Biochemist: What surface does this 68-residue minibinder cover on its target, a protein adenylyltransferase?

The target sequence, possibly a single domain: MEVELSISAKKKTRSVSQRGVKTAEEIAEILRSQMPELSRRYKVASIGIFGSYLRGEADEESDIDLLVDLEDGDEPLTLLEFIALENHLSDLLGAKVDLVEKSALKPAIGRRILEEVQMV

The starting binder: QTRIDRYEAAMRRQFLRFRVPPTPEIRAEGRAILEELAAERPPDPDDDEDDLAVARAMRRLFKRLLSQ

Backbone model:
Amino acid sequence: MEVELSISAKKKTRSVSQRGVKTAEEIAEILRSQMPELSRRYKVASIGIFGSYLRGEADEESDIDLLVDLEDGDEPLTLLEFIALENHLSDLLGAKVDLVEKSALKPAIGRRILEEVQMV
Amino acid sequence: QTRIDRYEAAMRRQFLRFRVPPTPEIRAEGRAILEELAAERPPDPDDDEDDLAVARAMRRLFKRLLSQ
């Protein structure tokens, strides 16, 4: 039953999902299935889960912390498009998403979040 | 003050990233948010989440600006 990174949470991940809170594995599966649309519409190169959902500590009031890496290009996402992406992910996952762009973290020293995050 | 300097640098990156004009009013709102953020968060020898905290706070500011 022990699985790799995104589903390495033991049986408690399944137990959490039975209480109306998705597990990190369930979130990853949904995100993975949607990656073609996210890539095409929102320029998502990769997306990862971190925070309480990754650690198996989430409850009904917890935001889903997602880290997104957007494609480098001539036309980066606008603010409206980034907020639309965040709202779209919230609707898709059924909980409030707190979306963080990876580039916002690059100058930070001690990138513990980047080491913790599980990429989908 | 080093923490506030890091917060302001992170805020400027958010303004530049999303092309938010740094008018005096927007800068004042942003600075007030950063000062509240610093007061809420105790001094922390590990600054791993400073950029995250600022990015979240600026998103809330940006959503307010867009709703006006």
């Amino acid at each position: 039953m022990e699985v790799e990174l995104s589903i390495s949470a033991k049986k408690k991940t399944r137990s959490v999902s039975q209480r109306g809170v998705k597990t990190a594995e369930e979130i990853a599966e949904i995100l993975r299935s949607q990656m073609p649309e996210l890539s095409r519409r929102y320029k998502v190169a990769s997306i990862g889960i971190f925070g309480s959902y990754l650690r198996g500590e989430a409850d009904e009031e917890s935001d889903i912390d997602l880290l997104v890496d957007l494609e480098d290009g001539d036309e980066p996402l606008t603010l409206l498009e980034f907020i639309a992406l965040e709202n779209h992910l919230s609707d898709l996952l059924g909980a409030k998403v707190d979306l963080v762009e990876k580039s916002a973290l690059k100058p930070a020293i001690g990138r513990r979040i980047l080491e913790e995050v599980q990429m989908v | 003050q080093t923490r506030i300097d890091r917060y302001e640098a992170a805020m400027r990156r958010q303004f530049l990233r999303f092309r938010v004009p740094p008018t005096p009013e927007i800068r004042a709102e942003g600075r007030a948010i950063l000062e509240e953020l610093a007061a809420e968060r105790p001094p922390d020898p590990d600054d791993d989440e400073d950029d995250l905290a600022v990015a979240r706070a600026m998103r809330r500011l940006f959503k307010r600006l867009l709703s006006q």

Structural biologist: It covers a hydrophobic helical patch, the neighbouring strands and a loop leading into another helix, with charged residues scattered among them. The binder's first and third helices make the contacts. All structures and outcomes here come from computational prediction, with no assay behind them.

Biochemist: What would you anticipate for binding with D47E+R56K+K63R?

Structural biologist: A predicted improvement, making this variant the current lead. Binder Glu47 forms a salt bridge with target Lys106, where the shorter aspartate has no steady partner. Binder Lys56 keeps the bridge to target Asp65 and trades the one to Asp98 for contact with Val100. Binder Arg63 still pairs with target Glu86 and also reaches Ile83 and Asn87. The changes come together, so none takes sole credit.

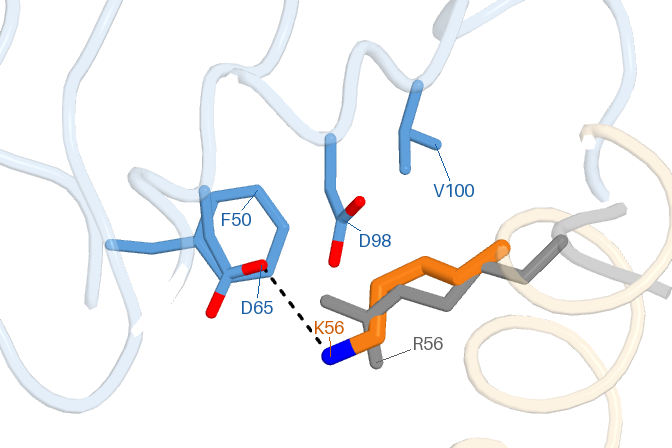
R56K, with the old side chain gray, the new one orange, and target Phe50, Asp65, Asp98 and Val100 blue. These views use one predicted model apiece and draw its polar contacts as dashes; the text follows the consensus of the predictions, so the two can differ.

Biochemist: Is binding worse or better with D51E added?

Structural biologist: Better, as modelled, and the change is kept. Either acid lies against target Leu105 and Ile109 and hydrogen-bonds to the Lys106 backbone. Binder Glu51 also nestles against that lysine, so its extra methylene probably improves the fit while preserving the charge.

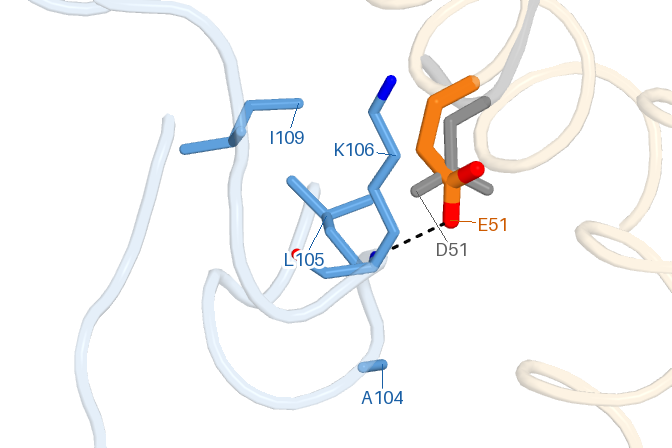
D51E beside target Ala104, Leu105, Lys106 and Ile109.

Biochemist: Would F18Y leave binding unaffected?

Structural biologist: Yes, essentially unaffected in the prediction, so the binder keeps Phe18. Both rings rest on target Leu79 and Phe82. Tyrosine adds contact with target Ala104 and a hydrogen bond to Glu101, which may only repay the cost of taking its hydroxyl out of water.

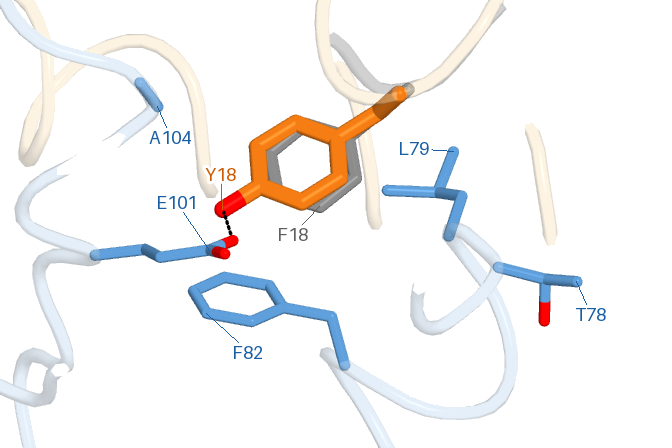
F18Y with target Leu79, Phe82, Glu101 and Ala104.

Biochemist: Does A10Y+Q14L+R41L disrupt association?

Structural biologist: Yes, predicted association suffers badly, and the variant is dropped. Binder Gln14 hydrogen-bonds to the backbone of target Ala104, which a leucine side chain cannot do. Binder Tyr10 and Arg13 now bond to that backbone, but binder Arg17 loses its packing against target Glu101 and Ala104. Binder position 41, in a loop, has no steady contact either way. The first helix looks disturbed, though no single change can be blamed.

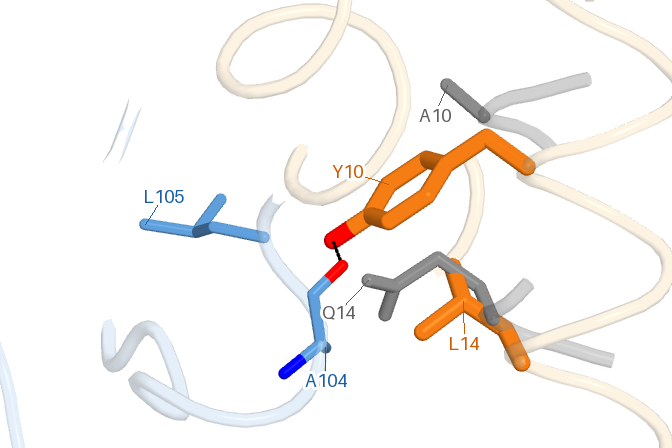
Q14L+A10Y near target Ala104 and Leu105.

Biochemist: Say the binder carries R13Q+D48F+R59V. Gain, loss or no real change?

Structural biologist: A large predicted loss, so the current lead stands. Binder position 13 lets go of target Lys106, and position 48 gives up a salt bridge to that lysine and a hydrogen bond to the target's Gly110 backbone. Binder Val59 still touches target Phe82 and Glu86, but lacks arginine's bridge to Glu86 and bond to the Leu99 backbone. With several polar links gone at once, their costs cannot be separated.

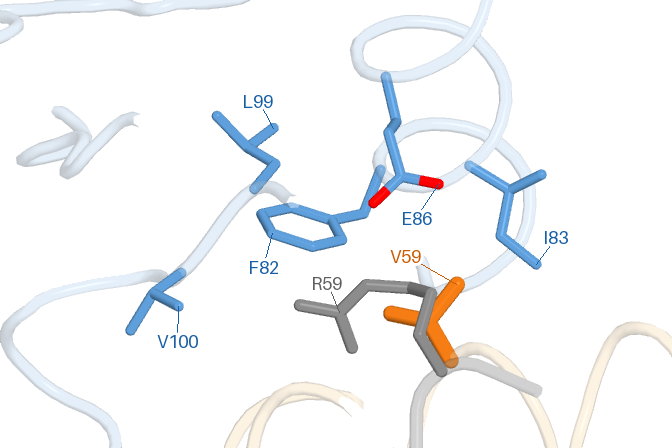
R59V among target Phe82, Ile83, Glu86 and Leu99.

Biochemist: Up, down or flat after R59L alone?

Structural biologist: Predicted binding goes up, and this becomes the current lead. Binder Leu59 sheds those same arginine links and simply sits against target Phe82, while binder Arg60 gains a salt bridge to target Asp98. A hydrophobic side chain may suit that aromatic neighbour better, and the new bridge may help. Losing arginine's polar contacts here is therefore unlikely, by itself, to explain the previous variant.

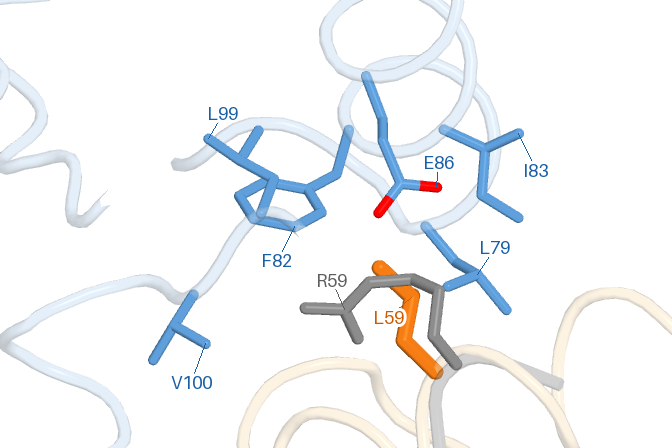
R59L among target Leu79, Phe82, Ile83, Glu86 and Leu99.

Biochemist: What would you expect from F62Y?

Structural biologist: A steep decline in computed binding. Binder Phe62 rests on target Leu79, and tyrosine extends to Leu80 and Ile83 as well. That brings a hydroxyl among greasy side chains, probably without a partner. Binder Arg17 also loses its bond to the target's Leu77 backbone, so the cost may not be purely local.

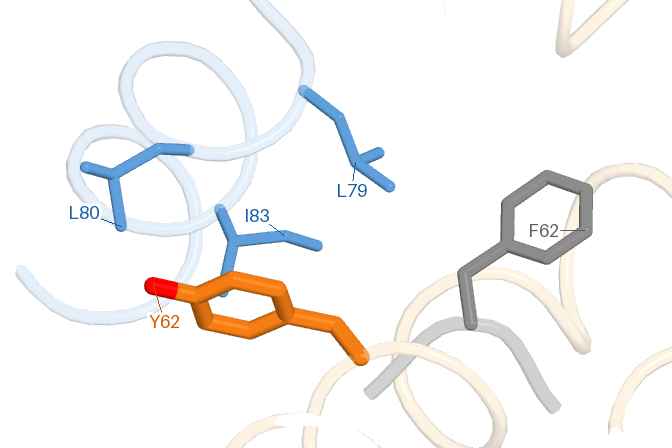
F62Y against target Leu79, Leu80 and Ile83.

Biochemist: Is F62V worse or better than the current lead?

Structural biologist: Far worse, by prediction. The variant cannot be placed reliably on the target, so its contacts are unknown. Valine may be too short to cover target Leu79, and its beta branching suits a helix poorly. The binder keeps Phe62.

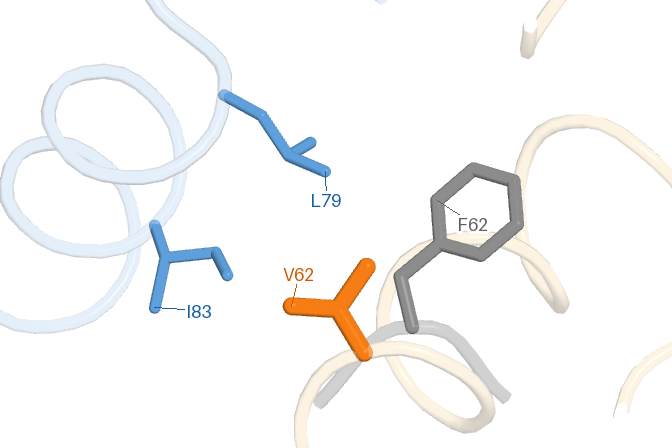
F62V with target Leu79 and Ile83.

Biochemist: Is it true that L52Y+A55L+R63A leaves binding unaffected?

Structural biologist: No, modelled binding drops sharply, and none of these is kept. The binder shifts on the target. Its position 52 leaves target Phe50 and Ile113 for Val100, Leu105 and Ile109, while position 55 loses target Val100. Binder Ala63 cannot make arginine's polar links to target Glu86 and Asn87. The two larger side chains may crowd a close-fitting helix, but that is entangled with the loss of arginine.

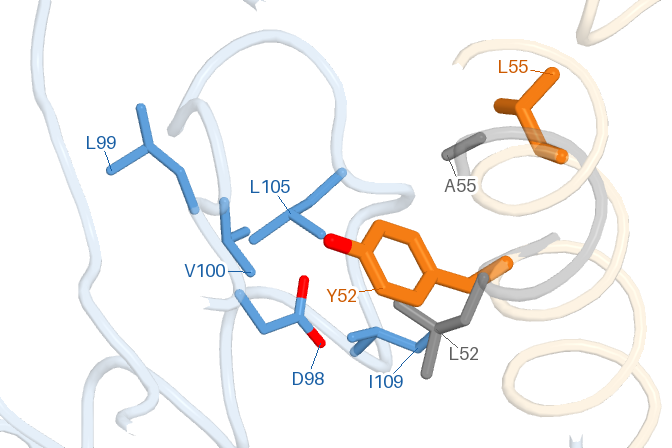
L52Y+A55L, with the old binder laid onto the new pose, near target Val100, Leu105 and Ile109.

Biochemist: Does Q14Y disrupt association?

Structural biologist: Yes, severely in the prediction, so binder Gln14 stays. Tyrosine leans on target Ala104 and bonds to the Glu101 backbone, giving up glutamine's bond to the Ala104 backbone. Binder Arg17 loses its bond to target Leu77 and its packing on Glu101. Both variants that replace this glutamine unsettle that arginine, suggesting that the two work together.

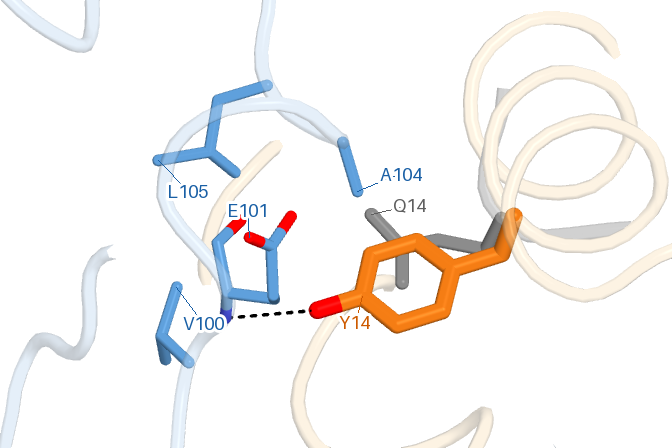
Q14Y beside target Val100, Glu101, Ala104 and Leu105.

Biochemist: Suppose we introduce E51D+K56S+R63M. Gain, loss or no real change?

Structural biologist: A heavy computed loss, and the variant is set aside. It has no trustworthy pose, so I can only reason from the current lead. Shortening binder Glu51 reverses an earlier gain, while serine and methionine cannot form the salt bridges to target Asp65 and Glu86. Removing both positive charges opposite those acids plausibly contributes.

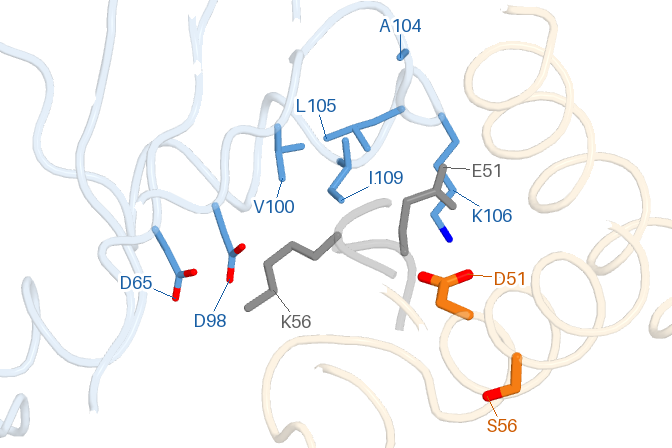
E51D+K56S, with the variant laid onto the earlier design's pose, near target Asp65, Asp98, Leu105 and Lys106.

Biochemist: Is binding up, down or flat after D46Y?

Structural biologist: Flat, as predicted, so the binder retains Asp46. This loop residue only grazes target Arg112. With tyrosine there is a hydrogen bond to that arginine, but it comes from the binder's backbone, and the ring appears to add little.

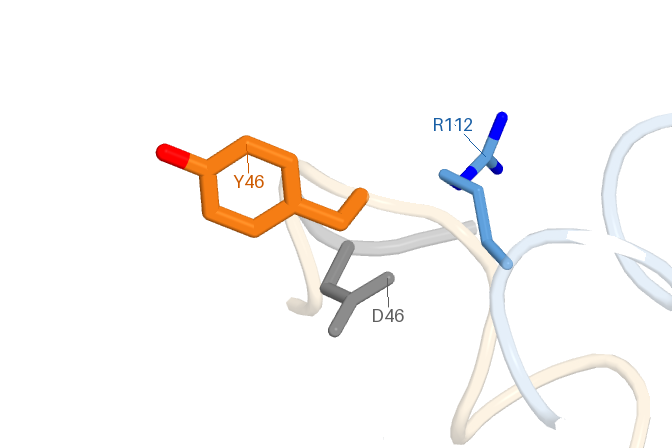
D46Y next to target Arg112.

Biochemist: What outcome would you anticipate for R17L?

Structural biologist: A large decline in predicted binding, so it is not adopted. Binder Arg17 lies along target Pro76, Glu101 and Ala104, pairs with the Glu101 carboxylate and hydrogen-bonds to the Leu77 backbone. Leucine's side chain can supply neither polar interaction. That is a likely cause, although the variant's placement is too uncertain to read contacts from.

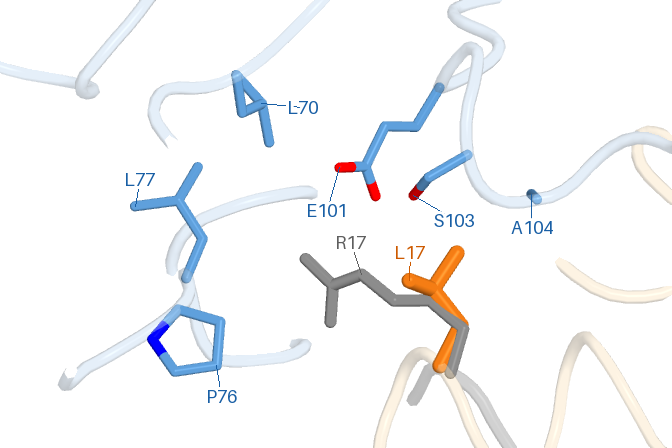
R17L among target Pro76, Leu77, Glu101 and Ala104.

Biochemist: Is binding worse or better with L66A?

Structural biologist: Neither; it is computed to be about the same, and Leu66 stays in the binder. Leucine contacts target Leu79 and Leu80, whereas alanine merely brushes Leu80 and Ile83. This packing near the binder's end seems dispensable.

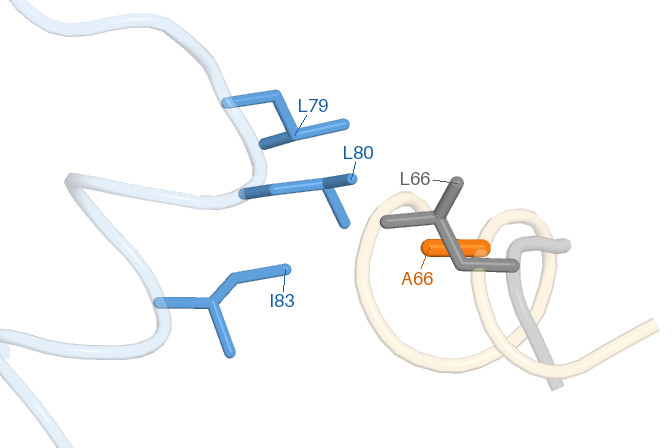
L66A beside target Leu79, Leu80 and Ile83.

Biochemist: Would R63K leave binding as it is?

Structural biologist: Yes, essentially, according to the prediction, and the binder keeps Arg63. Lysine preserves the contact with target Ile83 and the bridge to Glu86, losing only the hydrogen bond to Asn87. Since this restores the starting residue, the first variant's gain probably owes more to D47E, R56K or both.

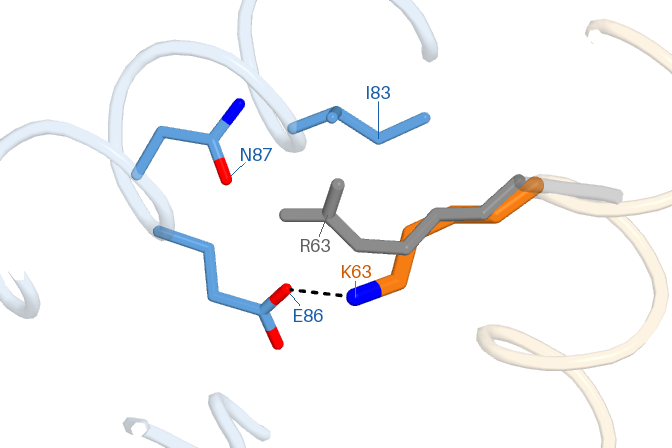
R63K with target Ile83, Glu86 and Asn87.

Biochemist: Say we put in L59M. Gain, loss or no real change?

Structural biologist: No real change in expected binding, so binder Leu59 remains. Methionine reaches beyond target Phe82 to Leu79 and Ile83, but the bridge from binder Arg60 to target Asp98 disappears. The two effects may cancel.

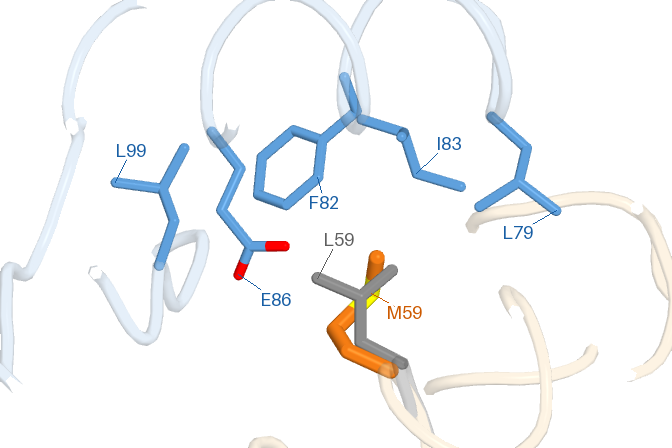
L59M among target Leu79, Phe82 and Ile83.

Biochemist: And if R17I is engineered in, does binding gain, lose or hold?

Structural biologist: It is predicted to lose heavily, and binder Arg17 stays. Isoleucine touches target Ser103 and Ala104 but makes no polar link to Glu101 or Leu77. Binder Arg19 picks up the target's Leu77 backbone, apparently without compensating. As with leucine, hydrophobic bulk seems a poor substitute for arginine's reach and charge.

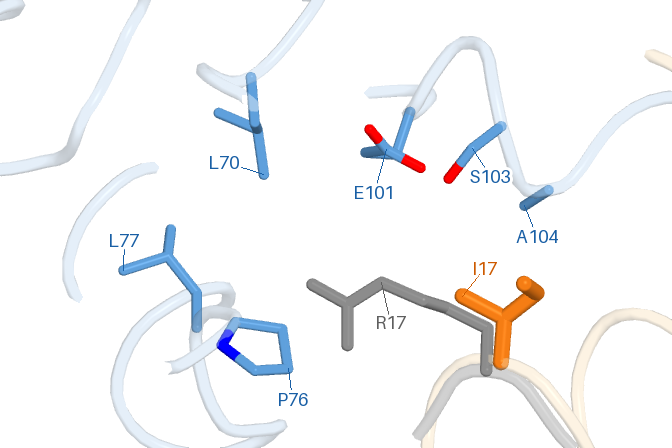
R17I among target Leu77, Glu101, Ser103 and Ala104.

Biochemist: Which design comes out best overall?

Structural biologist: The one carrying D47E+D51E+R56K+R59L+K63R, all in the third helix. Its predicted binding is far better than the starting binder's, and its interface is modelled with confidence.

Its sequence: QTRIDRYEAAMRRQFLRFRVPPTPEIRAEGRAILEELAAERPPDPDEDEDELAVAKAMLRLFRRLLSQ

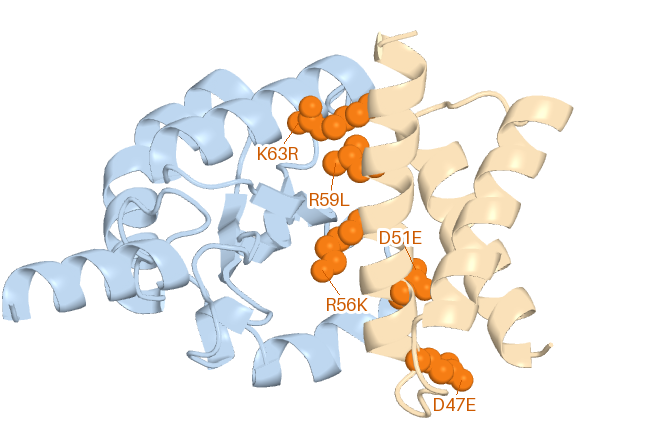
The whole final complex, with the target pale blue, the binder pale orange and the side chains that differ from the start as orange spheres.

Biochemist: So what does this target want from a binder?

Structural biologist: On the binder's first helix, the predictions favor Arg17 for target Glu101 and the Leu77 backbone, Gln14 for the target's Ala104 backbone, and an aromatic ring at position 18 over target Leu79 and Phe82.

On the third helix, they favor leucine or methionine at 59 against target Phe82, and phenylalanine at 62 against target Leu79. Glutamate at 51 suits the target's Lys106 loop. With less direct support, they favor acids at binder 47 and 48 facing target Lys106 and Arg112, positive charges at binder 56 and 63 facing target Asp65 and Glu86, and no added bulk at binder Leu52 and Ala55.

They argue against hydrophobic replacements for binder Arg17, larger or greasier ones for Gln14, and either valine or tyrosine for Phe62. Binder positions 46 and 66 look more forgiving, and extra contact alone does not reliably improve predicted binding.